# Mutating a nanobody against diadenosine hexaphosphate hydrolase

Target hydrolase: MATPDFIRTLRASAGNQLLWLPGVTALVFDDEDRVLLGRRSDTGRWALIGGIPDPGEQPAACAVREVYEETAVRCVAERIVLVQALDPVRYDNGDVCQYMDTTFYCRAVGGEARVNDDESLDVGWFSLDALPDLNEFALFRIKQAMSDTVTWFDPTA

Starting nanobody: QVQLQESGGGLVQAGESLRLSCAASGGTDSLYAMGWFRQAPGKEREFVASITLKGGTTYAMDFVKGRFTISRDNSKNTLYLQMNSLKPEDTAVYYCAAEDAGVDDVHGHGAGYWGQGTQVTVSS

Folding the sequences together gives this model.
């Protein structure tokens, strides 16, 4: 996903300084409870779909938009799985960001999954008992989504 | 803390091969993936290839596909990059990198651990 225009504008003034940004992650399930994943061109690895809300965009709308933009899948956001402040990210160009992530449980309602952007190698539906290699970031989010609990948050300081 | 040490760089002629090694130590049980990056003079560091440590899934960028092969030796905790048919454009410092399990790989792409780098120079 290309750097959003509002971030480019901020970087023109802030340089590489830490930007504290909203982020969303989408856990998209189909009727067979398979999860939608994208394979990233910059790492070759499967990951969850996500992105950054535009100014004024609601987080759920962002999740739905990012899923469509990357995979051509149409979905509805049904609930918040978790909210989490993530560790800072340092990009290769020296930029630093830190995200307040909101992870949504989403249900697929249409479209056929396909690569729909320039940064994905592949897109696919995976049964929960046959997941590809995933980082624990993704595995934790999948686990929380399949739980009967309400929205998770880290209770510690 | 994970420590990474590269070796195997050097000066070679175009068309020759090199094999880079990266020895990993210091709490490597927490790692999800390892990989190679490179940085040519005046350019940004770029991703070359990676491998996941549990499942062994590998990827190499198109610009090295068919020429470079990533692999590892689990018994020695060592990552390799076999570089064949080297071109002058492959001249760069090559960095070994490792990524912890649990690192944000949706909004971030960064490895948490880096080696010191090893120079590869390919003369024409």
């Amino acid at each position: 996903m290309a750097t959003p225009d509002f971030i480019r504008t901020l970087r023109a003034s802030a340089g590489n300084q830490l930007l504290w940004l909203p982020g969303v992650t989408a856990l998209v399930f189909d009727d067979e409870d398979r999860v939608l994943l994208g394979r990233r061109s910059d790492t070759g690895r499967w990951a969850l779909i996500g992105g950054i809300p535009d100014p004024g965009e609601q987080p759920a709308a962002c999740a739905v938009r990012e899923v469509y933009e990357e995979t051509a899948v149409r979905c509805v956001a049904e609930r918040i799985v978790l909210v989490q402040a993530l560790d800072p990210v340092r990009y290769d160009n020296g930029d630093v960001c830190q995200y307040m992530d909101t992870t949504f449980y989403c249900r697929a309602v249409g479209g056929e999954a396909r690569v729909n952007d320039d940064e994905s190698l592949d897109v696919g539906w995976f049964s929960l008992d046959a997941l590809p290699d995933l980082n624990e970031f993704a595995l934790f989010r999948i686990k929380q989504a399949m739980s009967d609990t309400v929205t998770w948050f880290d209770p510690t300081a | 803390q994970v420590q990474l040490q590269e070796s195997g760089g050097g000066l070679v002629q175009a068309g020759e091969s090199l094999r880079l090694s990266c020895a990993a130590s210091g709490g490597t049980d927490s790692l999800y993936a390892m990989g190679w990056f490179r940085q040519a003079p005046g350019k940004e560091r770029e991703f070359v290839a990676s491998i996941t440590l549990k499942g062994g899934t590998t990827y190499a960028m198109d610009f090295v596909k068919g020429r470079f092969t990533i692999s590892r030796d689990n018994s020695k905790n060592t990552l390799y990059l076999q570089m064949n048919s080297l071109k002058p454009e492959d001249t760069a410092v090559y960095y070994c990198a490792a990524e912890d399990a649990g690192v944000d790989d949706v909004h971030g792409h960064g490895a948490g651990y880096w080696g010191q780098g090893t120079q590869v120079t390919v003369s024409s």

The target site includes a strand surface around Gly23, Gly50 and Tyr99, a polar stretch from Arg40 to Arg45, and a loop and helix spanning Asp133 to Arg141. Numbering is sequential along each chain, without an antibody scheme.

All structures and binding effects here come from computation, not experiment. Every mutation is in the binder, and each mutant is built on and compared with the reference, the best design so far.

## Phenylalanine in place of Asp104

Problem: Asp104 in CDR3 rests against target Leu86 and Phe137. Does phenylalanine here impair binding?

Solution: Yes, predicted binding is greatly impaired. The ring keeps both partners and adds target Tyr99, but binder Val106 loses its backbone hydrogen bond to target Arg40. The bulk probably displaces the loop.

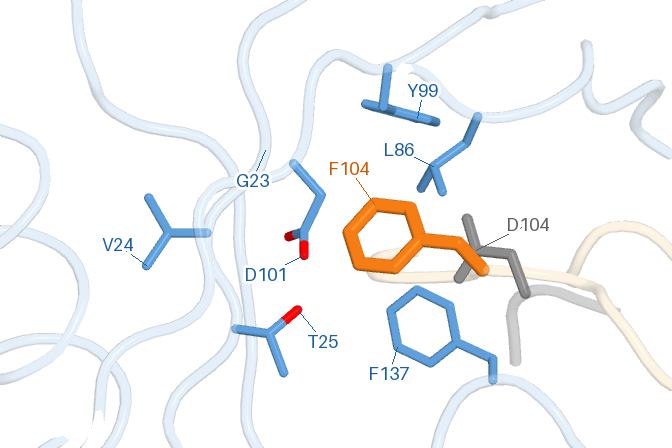
Phenylalanine (new, orange) in place of Asp104 (old, gray), with target Leu86, Tyr99 and Phe137 (blue). Only one of the repeated predictions is pictured each time, with dashes for its possible hydrogen bonds; the text follows the consensus of the predictions, so the two can differ.

## Proline in place of Tyr32

Problem: Tyr32 in CDR1 contacts target Arg45, Leu134 and Asn135 and hydrogen-bonds to the Asp133 backbone. Describe how the proline mutant binds.

Solution: It is predicted to bind far more weakly than the reference. Proline makes no lasting contact, and binder Ser50 and Thr57 lose hydrogen bonds to the target. The aromatic ring likely helps seat neighboring CDR2.

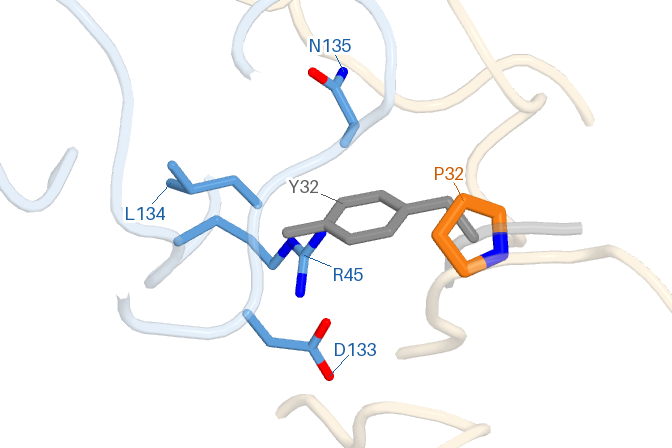
Proline in place of Tyr32, with target Arg45, Asp133, Leu134 and Asn135.

## Proline in place of Asp105

Problem: The backbone of Asp105 in CDR3 hydrogen-bonds to target Arg40. Which direction does affinity move with proline?

Solution: Steeply downward, in the prediction. Proline meets target Ala47, Asn135 and Phe137 but loses the Arg40 bond. Its ring may prevent the backbone geometry that bond needs.

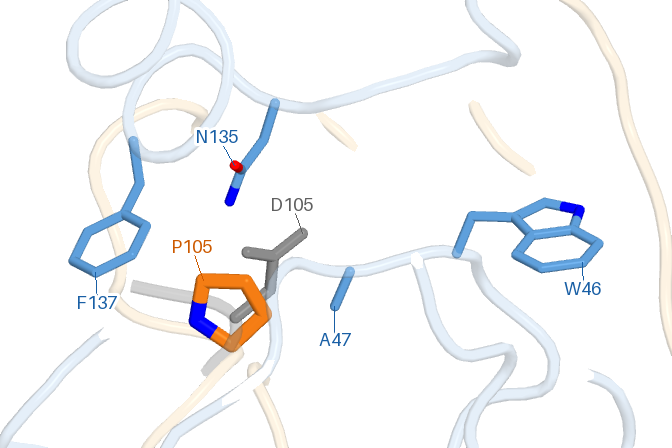
Proline in place of Asp105, with target Ala47, Asn135 and Phe137.

## Tyrosine in place of Val106

Problem: Val106 in CDR3 touches target Leu48, Gly50 and Phe137, and its backbone bonds to Arg40. Does tyrosine impair binding?

Solution: Yes, modelled binding suffers badly. Tyrosine reaches target Gly23, Val24 and Tyr99 and hydrogen-bonds to Asp101, but binder residues 105 and 106 both release Arg40. The ring seems to compete with binder His107, which loses target Gly23 and Val24.

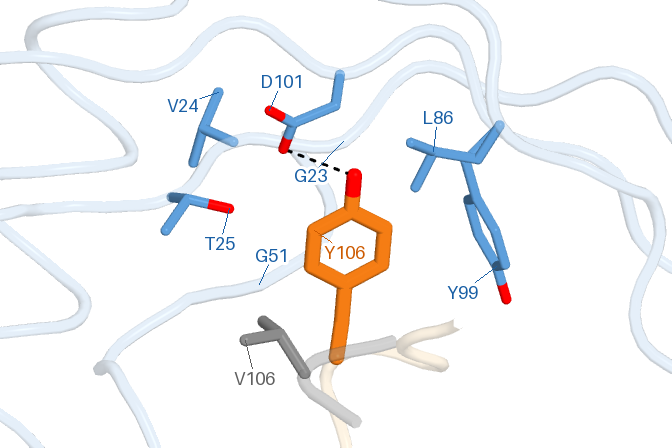
Tyrosine in place of Val106, with target Gly23, Val24, Tyr99 and Asp101.

## Aspartate in place of Gly55

Problem: Gly55 in CDR2 grazes target Asp133. Describe how the aspartate mutant binds.

Solution: It is expected to bind more weakly than the reference. The new carboxylate sits near that of Asp133, and the two negative charges probably repel.

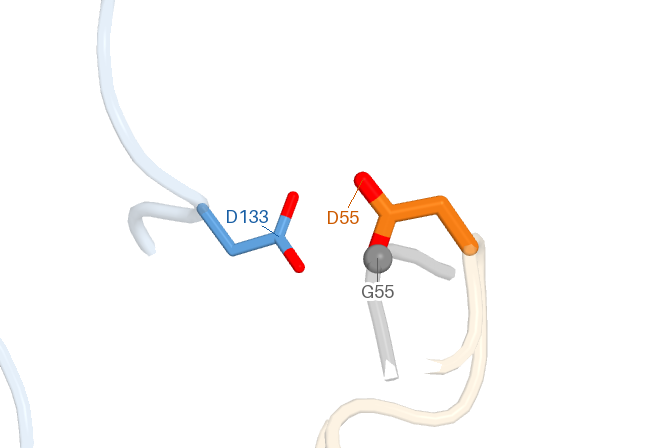
Aspartate in place of Gly55, with target Asp133.

## Leucine in place of Ala101

Problem: Ala101 in CDR3 lies against target Glu136. Which direction does affinity move with leucine?

Solution: Predicted affinity stays about where it is, so alanine remains. Leucine still touches only Glu136, suggesting that its extra carbons find little to bury against.

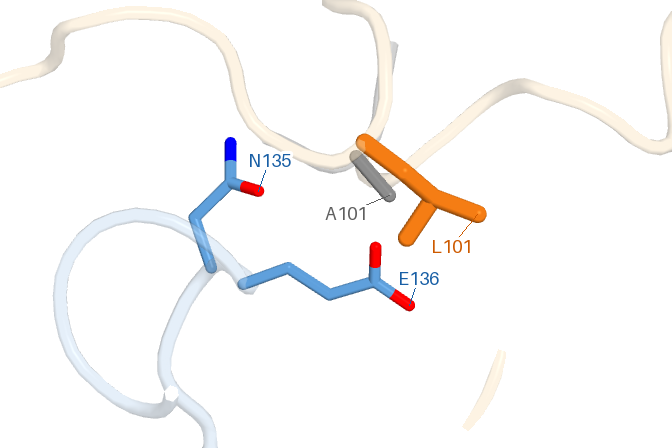
Leucine in place of Ala101, with target Asn135 and Glu136.

## Serine in place of Gly102, leucine in place of Val106

Problem: In CDR3, Gly102 skims target Glu136 and Phe137, while Val106 engages target Arg40, Leu48, Gly50 and Phe137. Do these mutations impair binding?

Solution: Yes, computed binding is impaired. Serine only brushes Glu136, while leucine trades valine's partners for target Gly23, Tyr99 and Asp101, keeping just Gly50. Leucine may fit valine's niche poorly, though neither mutation is tested alone.

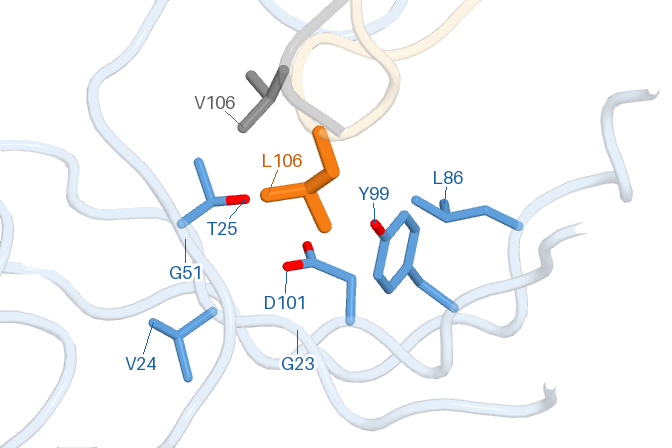
Leucine in place of Val106, with target Gly23, Tyr99 and Asp101.

## Methionine in place of Val106, phenylalanine in place of His107

Problem: In CDR3, Val106 bonds to target Arg40. His107 contacts target Gly23, Val24, Gly51 and Tyr99 and hydrogen-bonds to Tyr91 and Asp101. Describe how this mutant binds.

Solution: Its predicted binding is weaker than the reference's. Methionine reaches target Thr25, Leu48, Ile49 and Arg141 but loses the Arg40 bond. Phenylalanine preserves histidine's packing, yet its ring cannot hydrogen-bond to Asp101. Either loss could be responsible.

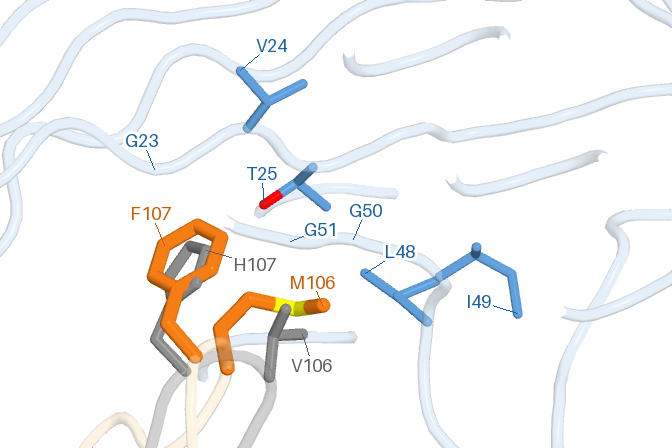
Methionine and phenylalanine in place of Val106 and His107, with target Gly23, Thr25 and Leu48.

## Leucine in place of Gly55, lysine in place of Glu99

Problem: Gly55 in CDR2 just reaches target Asp133. Glu99 in CDR3 forms a salt bridge with target Arg45 and hydrogen-bonds to Asn135. Which direction does affinity move?

Solution: Predicted affinity falls sharply. The modelled complex is too uncertain for contacts to explain why. Lysine plausibly repels target Arg45, but this pair cannot establish that.

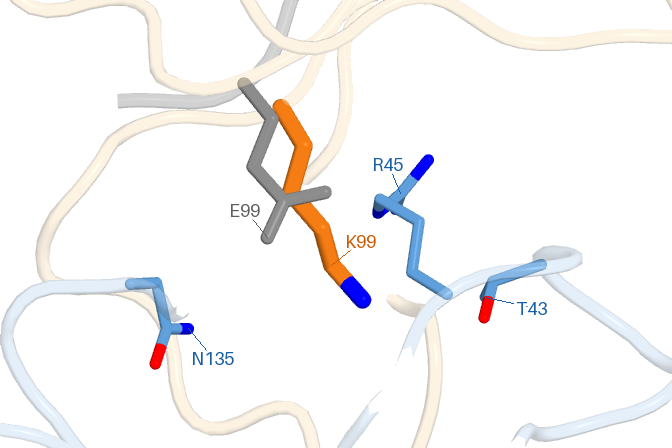
Lysine in place of Glu99, with target Thr43, Arg45 and Asn135.

## Phenylalanine in place of Tyr32, tyrosine in place of Ala111

Problem: Tyr32 in CDR1 engages target Arg45 and Asp133 through Asn135, while Ala111 in CDR3 has no consistent partner. Do these mutations impair binding?

Solution: No, they improve predicted binding, and both enter the reference. Phe32 gives up the Asp133 hydrogen bond but lies against all four residues. Tyr111 meets target Thr43, and binder Asp105 gains a salt bridge with target Arg45. These additions may explain the gain, which cannot be assigned to either mutation alone.

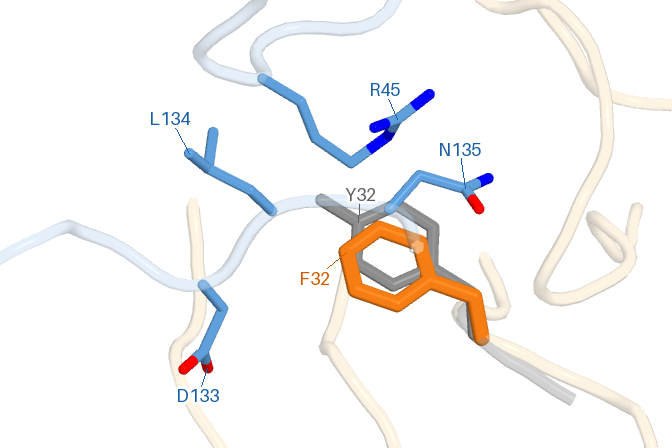
Phenylalanine in place of Tyr32, with target Arg45, Asp133, Leu134 and Asn135.

## Histidine in place of Gly55

Problem: Gly55 in CDR2 still makes only glancing contact with target Asp133. Describe how the histidine mutant binds.

Solution: It is predicted to bind much as the reference does, and glycine stays. Histidine hydrogen-bonds to Asp133, but binder Asp105 loses its bridge to target Arg45, perhaps cancelling the benefit.

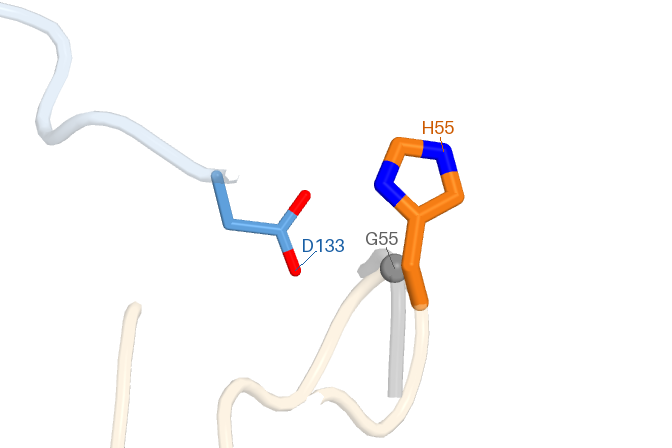
Histidine in place of Gly55, with target Asp133.

## Arginine in place of Thr52, glutamate in place of Gly108

Problem: Thr52 in CDR2 hydrogen-bonds to target Asp133, and the Gly108 backbone in CDR3 to target Arg40. Which direction does affinity move?

Solution: Far downward, by prediction. Both bonds vanish: arginine merely rests against Asp133, and glutamate grazes target Tyr91 and Tyr99. Bonds to target Asn135 also rearrange. Either long side chain may disturb a close fit.

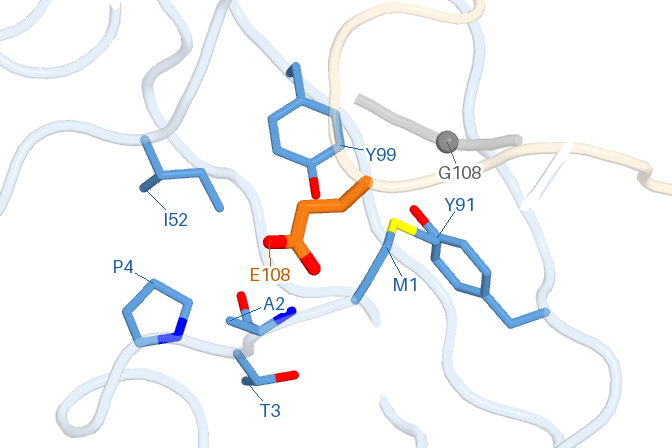
Glutamate in place of Gly108, with target Ile52, Tyr91 and Tyr99.

## Glutamate in place of Tyr59, threonine in place of Val103

Problem: Tyr59 in CDR2 covers target Arg39 and Gly44 through Trp46, while Val103 in CDR3 skims target Asn135 and Phe137. Do these mutations impair binding?

Solution: No, predicted binding is essentially unchanged, and neither is kept. Glutamate retains Gly44 and forms a salt bridge with Arg39, possibly offsetting the lost ring. Threonine stays as peripheral as valine.

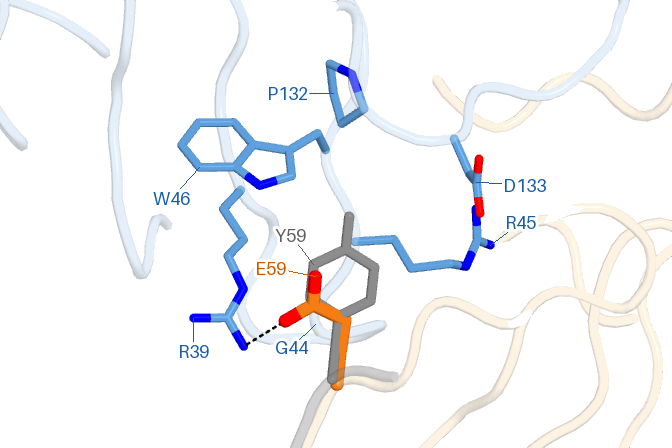
Glutamate in place of Tyr59, with target Arg39, Gly44, Arg45 and Trp46.

## Leucine in place of Gly55, tyrosine in place of Gly102

Problem: Gly55 in CDR2 brushes target Asp133, and the Gly102 backbone in CDR3 hydrogen-bonds to target Asn135. Describe how this mutant binds.

Solution: Its computed binding roughly matches the reference, which stands. Leucine contacts Asp133 and tyrosine contacts target Glu136. Bonds to Asn135 shift from binder residues 100 and 102 to 103 and 105, apparently an even trade.

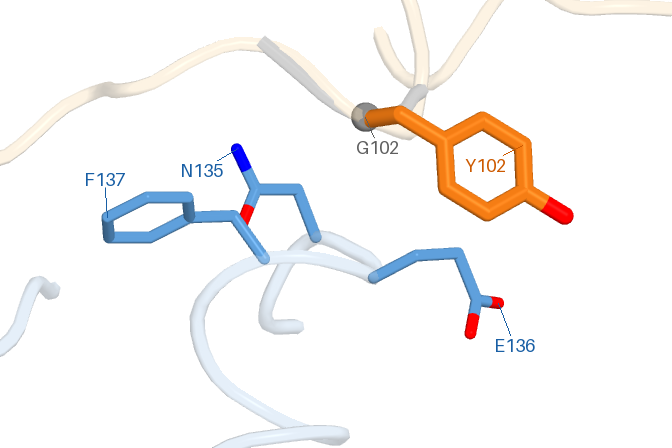
Tyrosine in place of Gly102, with target Asn135, Glu136 and Phe137.

## Arginine in place of Glu99

Problem: Glu99 in CDR3 pairs with target Arg45 and hydrogen-bonds to Asn135. Which direction does affinity move with arginine?

Solution: Sharply downward, as modelled. Both interactions disappear, as does the bridge from binder Asp105 to target Arg45. Repulsion between the arginines is the likely cause, consistent with the earlier lysine mutant.

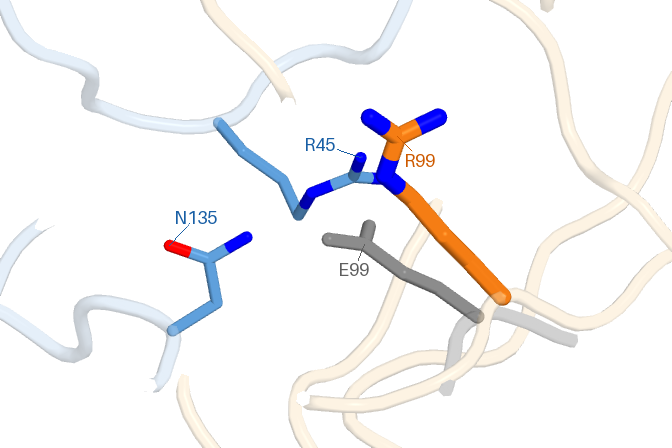
Arginine in place of Glu99, with target Arg45 and Asn135.

## Tryptophan in place of Gly102

Problem: Gly102 in CDR3 holds target Asn135 through a backbone hydrogen bond. Does tryptophan impair binding?

Solution: No, it improves predicted binding and joins the reference. The indole lies against target Glu136, Phe137 and Phe140. The old bond goes, but binder Ala101 and Val103 gain backbone bonds to target Phe137 and Asn135, respectively. Tryptophan probably helps by reaching the helix's phenylalanines, which tyrosine here does not cover.

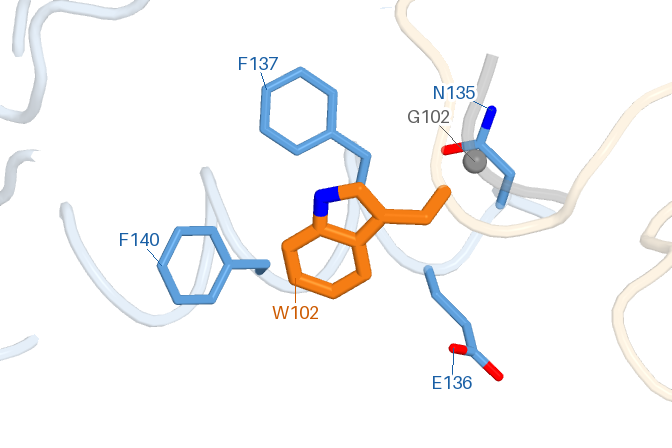
Tryptophan in place of Gly102, with target Glu136, Phe137 and Phe140.

## Tyrosine in place of Phe32, asparagine in place of Trp102

Problem: Phe32 in CDR1 contacts target Arg45 and Asp133 through Asn135, while Trp102 in CDR3 covers target Glu136, Phe137 and Phe140. Describe how this mutant binds.

Solution: It is predicted to bind far more weakly than the reference. Tyrosine restores the bond to the Asp133 backbone, but asparagine touches only Glu136. Lost aromatic packing on the helix is a likely cause, although position 32 may contribute.

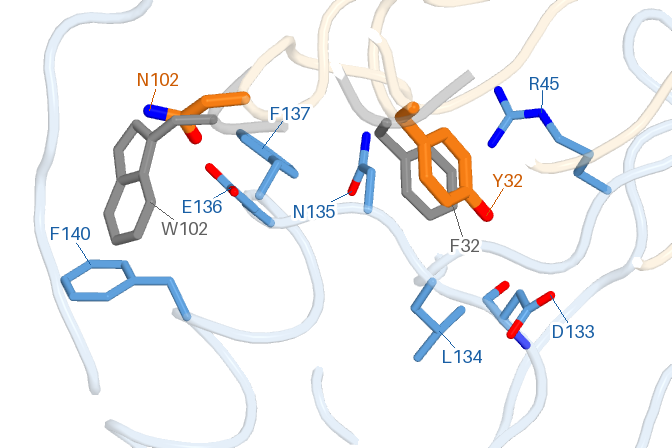
Tyrosine and asparagine in place of Phe32 and Trp102, with target Arg45, Asp133, Phe137 and Phe140.

## What this target wants from a binder

The best design, predicted to bind far better than the start, carries phenylalanine in place of Tyr32, tryptophan in place of Gly102 and tyrosine in place of Ala111.

Final nanobody: QVQLQESGGGLVQAGESLRLSCAASGGTDSLFAMGWFRQAPGKEREFVASITLKGGTTYAMDFVKGRFTISRDNSKNTLYLQMNSLKPEDTAVYYCAAEDAWVDDVHGHGYGYWGQGTQVTVSS

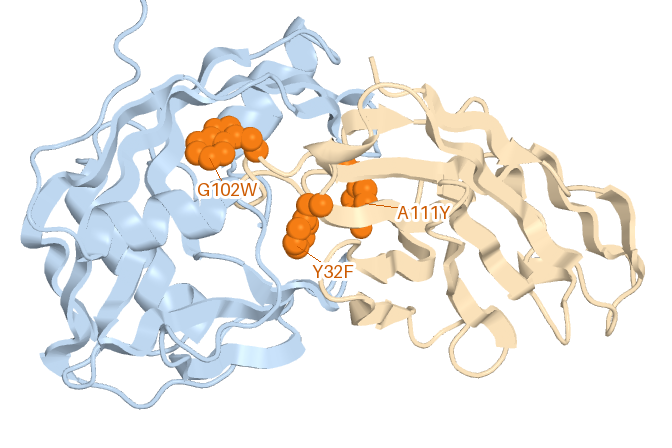
The final complex, with the target pale blue, the binder pale orange and the mutated side chains as orange spheres.

The predictions favor an interface carried mainly by CDR3. Acidic Glu99 and Asp105 pair with target Arg45, and Asp104 with target Arg141. Compact Val106 fits against target Leu48 and Gly50, with the backbone at 105 and 106 holding target Arg40. His107 supplies a ring that can hydrogen-bond to target Asp101.

They also favor a large aromatic at binder position 102 against the target helix, and the pairing of Phe32, beside target Leu134, with Tyr111, beside target Thr43. The changes tried at binder positions 55, 59, 101 and 103 bring no predicted gain.

The models argue against positive charge at binder position 99, negative charge at 55, proline at 32 or 105, extra bulk at 104 or 106, and long charged residues at 52 and 108 together. New contacts appear to be a poor exchange when they cost the backbone bonds from 105 and 106 to target Arg40.